# Designing a minibinder against a LuxR-related regulator

The starting design was an 80-residue helical minibinder, modelled with its first two helices against a LuxR C-terminal-related transcriptional regulator from Gemmatimonas sp.

Target: MPYVFHDTSAMSRVTGNFMNPRDELSEILHRFRGLLRRSSSRRAIVHLLLEGCTRKQIALRLSRSQHTIDAHLKIIYREVGIGDRARLMLLATKLRDSGEL

Starting design: SPERKAESTARALKKMNSEDRKKAINFLGKILRNEGISPEKGAELFGLLMEKLKDKASPESYNVLKKTHQFFLAAARRQQ

The two are predicted to dock like this:
């Protein structure tokens, strides 16, 4: 098994767009910023994710059903263009470090 | 500051379960390449992450950190 990171250019080709990987991540961050700016509910969810809260814990903390939290997370993933919690947490960390969260 | 970035990143990684942490470490490499990080700065960051996660990361996650660190070190040597 190779120890080297896989070439990320294949991800751009799978989506069928011709943007280089650098531009692709910049668009993801742009959409994430916009989403967070428009929704205090989603900002709160992201803050709790960064604290390590599970979906159930987030629902409890915000006095919402887990179904509602899951729906918000699905929208976040779709609009931002990422696939999982780990990636979301790293992007959120980057935004927080730059004062944008 | 590399130390502050490493601390912030490590804090986030420590709050993930083992499977998420492994995925996040792999994605971190993509983020850094997107930012145009120099190989030297990448090696510094991953060296700091290895230190900060030594007692927390699973052997698999730690191995990914180590391999990524070695990748950046090798890249730095090539630029000389």
């Amino acid at each position: 098994m190779p120890y080297v990171f896989h070439d990320t250019s294949a991800m751009s080709r799978v989506t069928g767009n011709f943007m280089n990987p650098r531009d692709e991540l910049s668009e993801i961050l742009h959409r994430f910023r916009g989403l967070l700016r428009r929704s205090s509910s989603r900002r709160a969810i992201v803050h709790l994710l960064l604290e390590g809260c599970t979906r159930k814990q987030i629902a409890l903390r915000l006095s919402r059903s887990q179904h509602t939290i899951d729906a918000h997370l699905k929208i976040i993933y779709r609009e931002v263009g990422i696939g999982d919690r780990a990636r979301l947490m790293l992007l959120a960390t980057k935004l927080r470090d730059s004062g944008e969260l | 500051s590399p130390e502050r970035k490493a601390e912030s990143t490590a804090r986030a990684l420590k709050k993930m379960n083992s499977e998420d942490r492994k995925k996040a470490i792999n994605f971190l490499g993509k983020i850094l390449r997107n930012e145009g990080i120099s190989p030297e700065k990448g090696a510094e960051l991953f060296g700091l992450l290895m230190e900060k996660l030594k007692d927390k990361a699973s052997p698999e996650s730690y191995n990914v950190l180590k391999k990524t660190h070695q990748f950046f070190l090798a890249a730095a040597r090539r630029q000389q």

Nothing here was measured; every structure and outcome is a prediction. Residues belong to the binder unless identified as the target's.

Helix 2 supplied most of the interface. F27 lay against the target's R87, L90 and L91, with A24 and I31 extending that hydrophobic patch and D20 resting on the target's A86. Near the helix's end, N34 hydrogen-bonded to the target's R22, and E35 formed a salt bridge with its K94. From helix 1 and the following loop, S8 hydrogen-bonded to the target's D97, K15 met its E51, and M16 covered its A86 and M89.

1. The E35R variant was predicted to perform on par with the starting design. Arginine replaced the salt bridge to the target's K94 with a nearby like charge, but also leaned on the target's L25 as the binder shifted. That contact may have offset the loss. The starting design remained the working design.

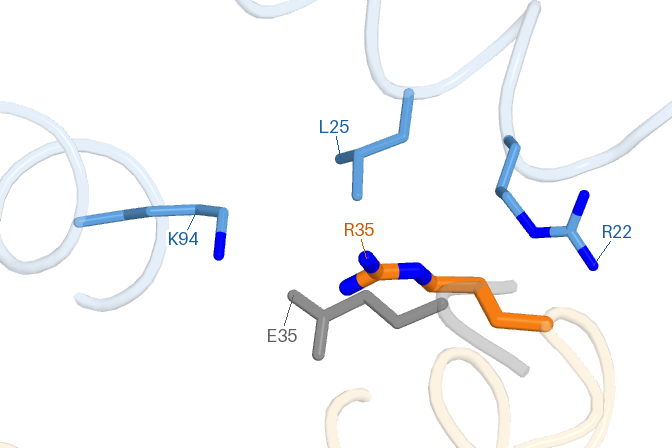
E35R near the target's R22, L25 and K94, with the old binder laid onto the new pose, the old side chain gray, the new one orange and target residues blue. Only one of the repeated predictions is pictured each time, with dashes for its possible hydrogen bonds; the text goes by what most predictions agree on, which may be fewer bonds.

2. With F27L, predicted binding worsened sharply, and the mutation was dropped. The variant could not be placed reliably on the target. Leucine is hydrophobic too, but probably lacks the reach and flat face needed to span the target's R87, L90 and L91.

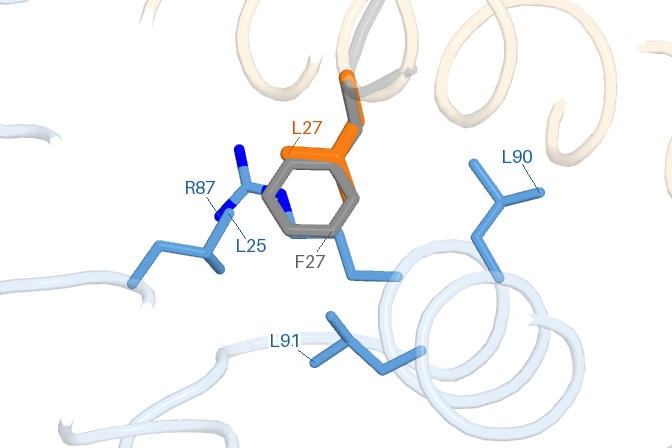
F27L near the target's L25, R87, L90 and L91, with the variant laid onto the earlier design's pose.

3. Given P2I+R4K, the variant was expected to surpass the working design, and it took over that role. Neither helix 1 position touched the target consistently before or after, so the contacts do not explain the gain.

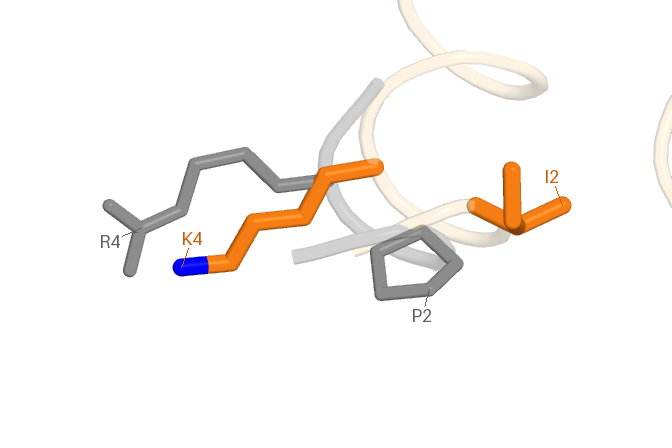
P2I+R4K, with no target residue close enough to be drawn.

4. The N34A variant was predicted to outperform the working design and was carried forward. Asparagine had by now been touching the target's L25 and hydrogen-bonding to its S26. Alanine instead nestled against the target's F5 and P21, while the binder moved and E35 reached the target's L25. A small nonpolar side chain apparently suited this spot better than a hydrogen-bonding one.

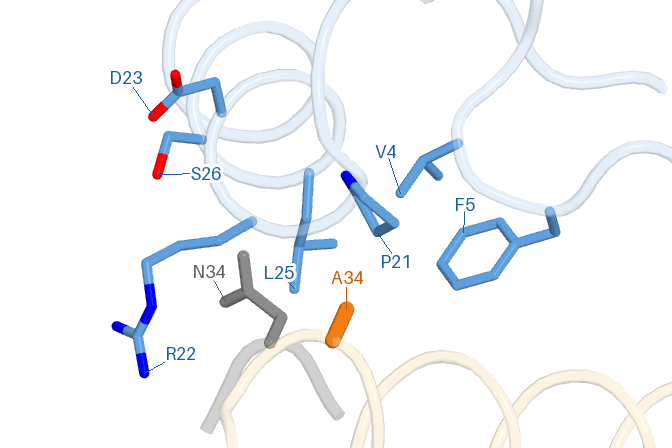
N34A among the target's F5, P21, R22, L25 and S26.

5. With R21Q+K30V+K41D, predicted binding held, and the working design stayed. Valine kept lysine's contact with the target's F5, and positions 21 and 41 remained off the interface. M16 lost touch with the target's A86 at no evident net cost.

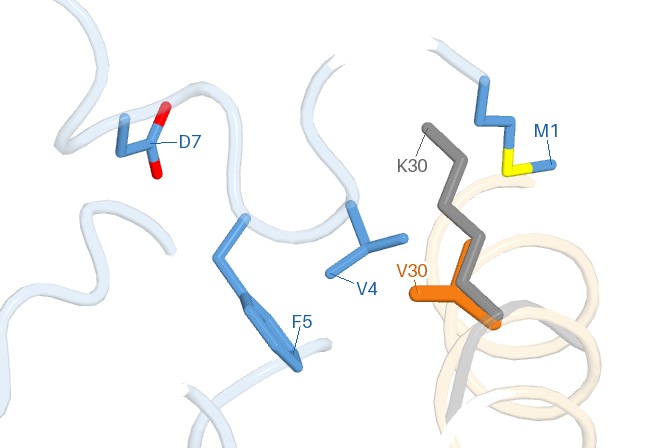
K30V near the target's V4, F5 and D7.

6. Given A12L, the variant was expected to equal the working design, and it was not kept. Alanine in helix 1 had only grazed the target's M89 and T93, whereas leucine settled against its M89 and L90. Other contacts appeared too, including a hydrogen bond from K15 to the backbone of the target's L50, yet they brought no clear advantage.

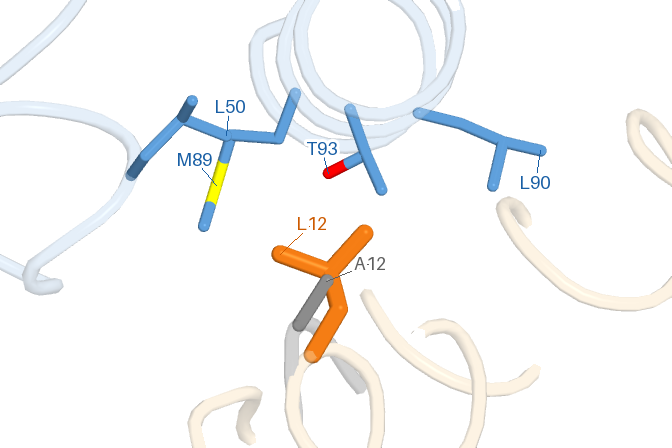
A12L near the target's L50, M89, L90 and T93.

7. The K30V+R78A variant performed about as well as the working design in prediction and was set aside. Valine again preserved the contact with the target's F5, suggesting that it needed only lysine's hydrocarbon portion. Position 78, in helix 4, stayed clear of the target.

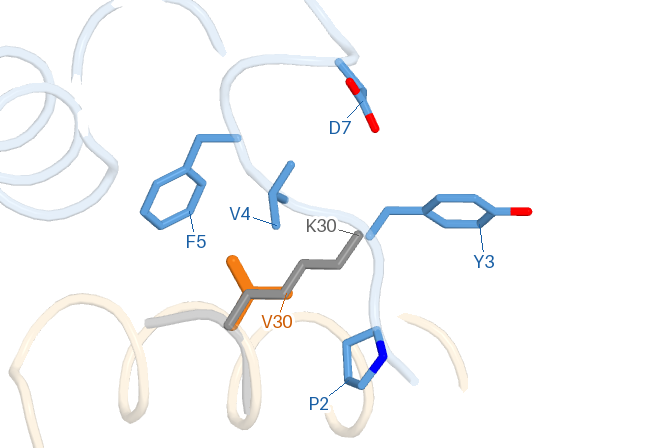
K30V beside the target's Y3, V4, F5 and D7.

8. With A34V+E35S, predicted binding fell steeply, and the pair was rejected. Valine retained the target's P21 but lost its F5. Serine kept a backbone hydrogen bond to the target's R22 but no longer reached its L25 or K94. Crowding at 34, lost reach at 35, or both could be responsible.

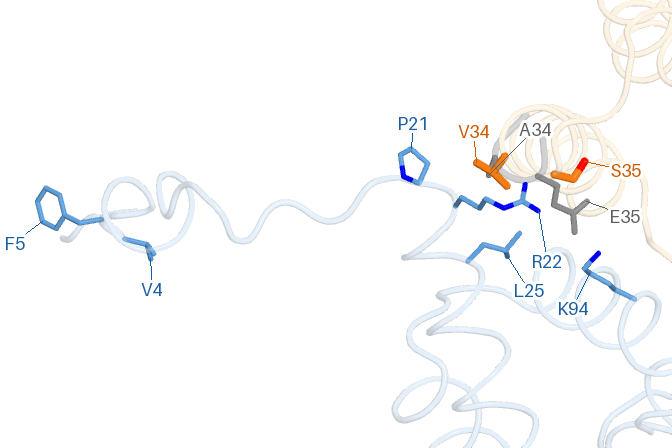
A34V+E35S near the target's F5, P21, R22, L25 and K94.

9. Given D20P+G36A, the variant was expected to fall short of the working design and was discarded. Aspartate had been resting on the target's A86 and forming a salt bridge with its R85. In the shifted complex, proline merely brushed the former, and the new loop alanine only skimmed the target's R22. The lost charge pair is a plausible cause, though replacing a flexible glycine may also have mattered.

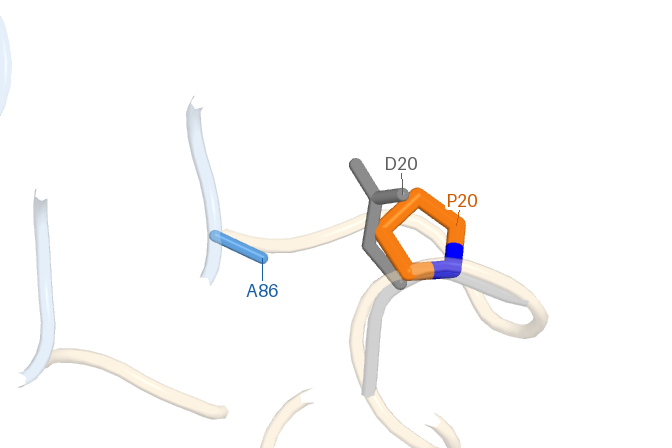
D20P beside the target's A86, with the old binder laid onto the new pose.

10. The I31V variant was predicted to match the working design, which stayed unchanged. The shorter side chain still met the target's L25 and added its F5, while A34 gained a backbone hydrogen bond to the target's R22. Either branched hydrophobic residue seemed adequate.

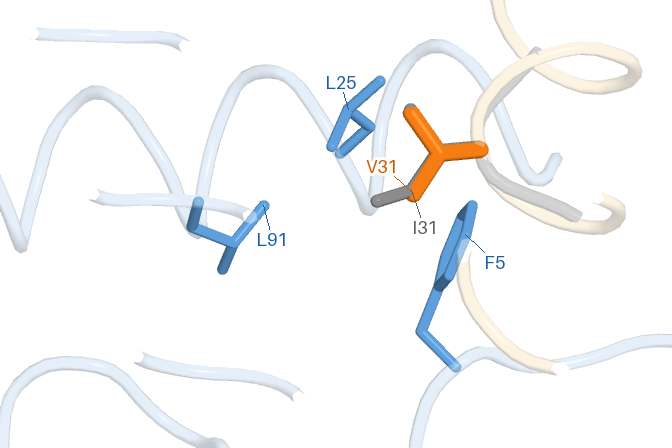
I31V near the target's F5, L25 and L91.

11. With D20F, predicted binding deteriorated badly, and the mutation was dropped. No dependable binding arrangement emerged. Phenylalanine cannot pair with the target's R85 and adds bulk beside its A86, which supports the idea that this spot prefers a compact acid.

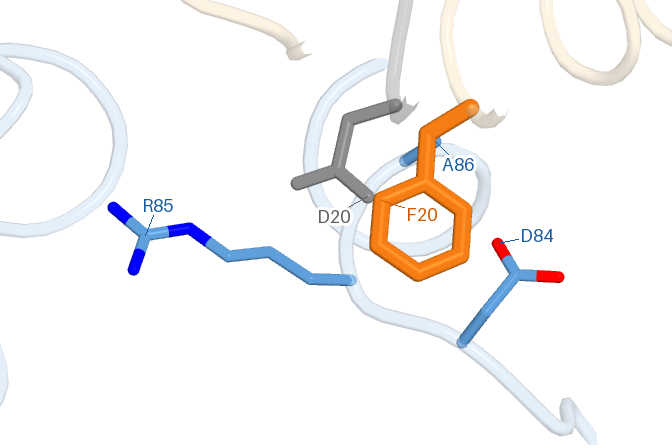
D20F near the target's D84, R85 and A86.

12. Given S8N+K23L+F27L, the variant was expected to fall far below the working design and was rejected. Its placement was uncertain. The mutations altered the hydrogen-bond partner of the target's D97, a lysine at the interface's edge and the central ring. F27L had been damaging alone, so little can be inferred about the others.

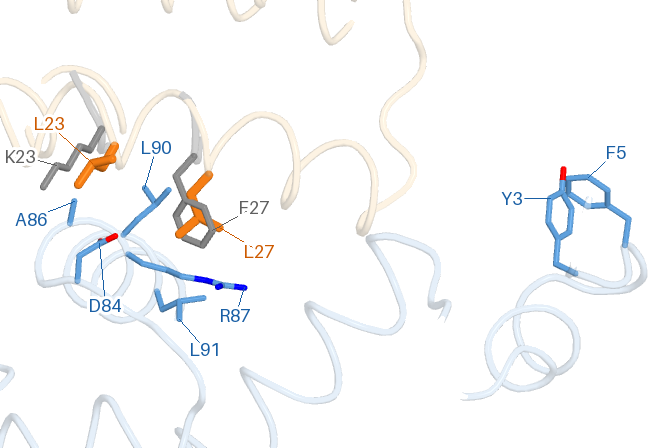
F27L+K23L near the target's D84, A86, R87, L90 and L91.

13. The S8K+M16F variant was predicted to perform far worse than the working design and was not kept. It found no convincing position on the target. Lysine might have paired with the target's D97, but is much longer than serine, and phenylalanine may have fitted the target's A86 and M89 less well than flexible methionine. Neither was tested alone.

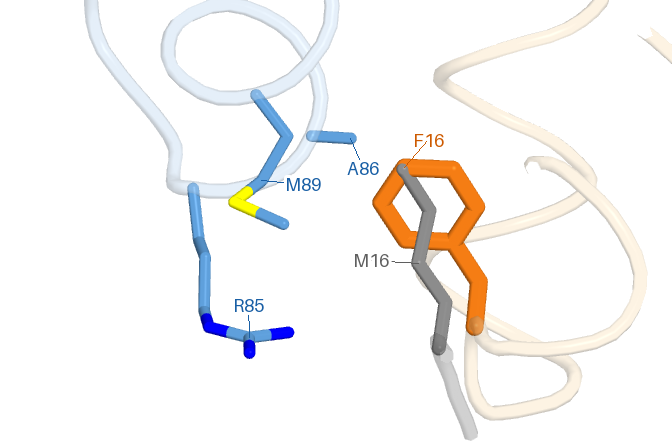
M16F near the target's R85, A86 and M89.

14. With K30E+A34L+E35V, predicted binding dropped heavily, and the variant was discarded. The complex could not be modelled with confidence. Leucine may have crowded the target's F5 and P21, but the variant also reversed a charge beside that F5 and removed the acid facing the target's K94.

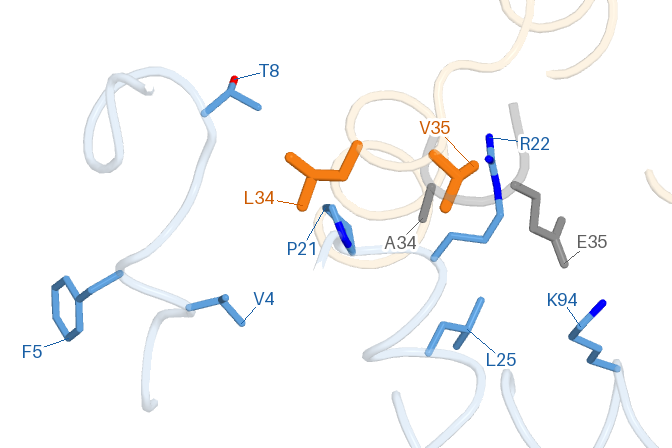
A34L+E35V near the target's F5, P21, R22, L25 and K94.

15. Given K15W+F27Y+A34W, the variant was expected to trail the working design by far, and it was rejected. No trustworthy placement was found. Bulky tryptophans replaced the lysine beside the target's E51 and the alanine against its F5 and P21, while the central ring gained a hydroxyl. Their effects could not be separated here.

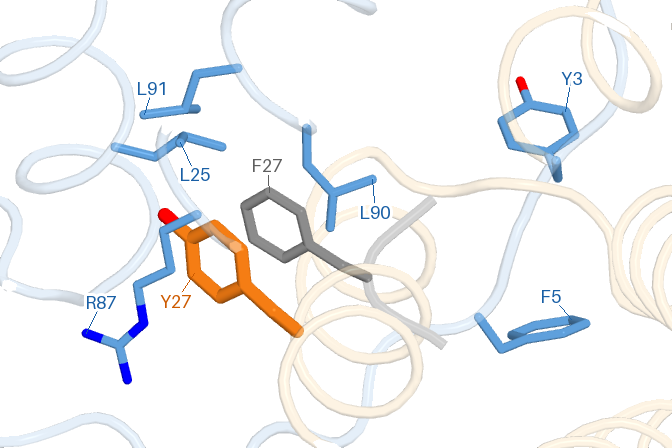
F27Y near the target's F5, L25, R87, L90 and L91.

16. The F27Y+I31V+T68A variant was predicted to beat the working design and replaced it. Tyrosine kept the target's R87, L90 and L91, though not its F5; valine held its L25; and position 68 remained off the interface. A12 and L28 gained contacts with the target's T93 and L90, respectively, while M16 lost its A86, A24 lost its L90, and K30 approached its like-charged R87. No single mutation can be credited, but tyrosine was evidently acceptable, casting suspicion on the previous variant's tryptophans.

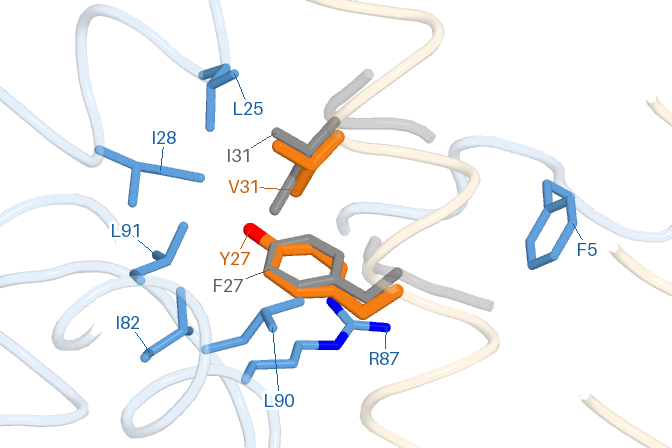
F27Y+I31V near the target's L25, I28, I82, R87, L90 and L91.

17. With Y27W+M50L, predicted binding worsened greatly, and the pair was dropped. Tryptophan kept tyrosine's partners and reached the target's L25, but the binder moved. Although M16 and K23 gained contacts, V31 and E35 lost the target's L25, and the salt bridge to its K94 broke. The larger ring may have pried that end of helix 2 away, though M50L, off the interface in helix 3, cannot be excluded.

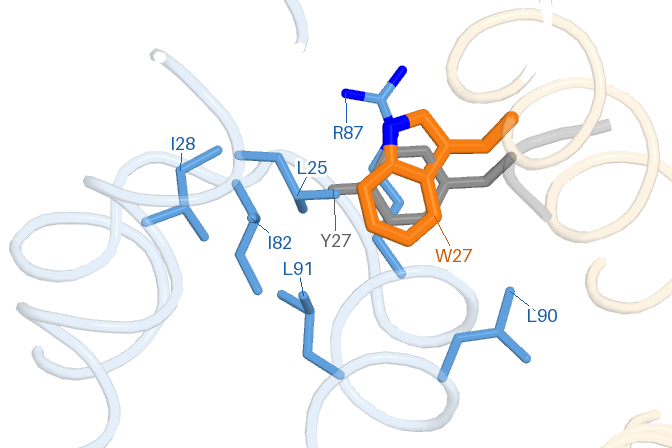
Y27W near the target's L25, I28, I82, R87, L90 and L91.

The best design was variant 16, carrying P2I+R4K+F27Y+I31V+N34A+T68A. It was predicted to bind far better than the starting design, with a confidently modelled interface.

Final design: SIEKKAESTARALKKMNSEDRKKAINYLGKVLRAEGISPEKGAELFGLLMEKLKDKASPESYNVLKKAHQFFLAAARRQQ

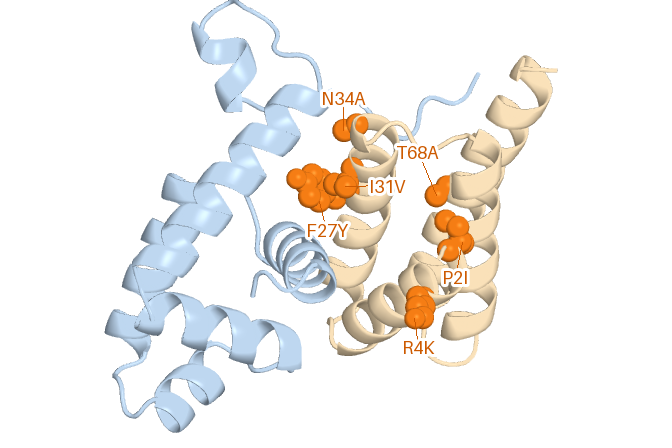
The final complex, with the target pale blue, the binder pale orange and side chains that differ from the start shown as orange spheres.

For this target, the predictions favor a helix that presents phenylalanine or tyrosine at 27 to the target's R87, L90 and L91, isoleucine or valine at 31 to its L25, and alanine at 34 to its P21. They favor aspartate at 20 facing the target's R85, and probably a long side chain at 35, where glutamate reached its L25 and K94 but arginine was tolerated. S8, K15 and M16 supported the interface and changed only in unsuccessful combinations, so keeping them is the cautious choice. Positions 12 and 30 accepted leucine and valine, respectively.

The predictions argue against leucine at 27 and phenylalanine at 20. On evidence from combined mutations only, they also discourage tryptophan at 27, proline at 20, and bulky or branched hydrophobic residues at 34.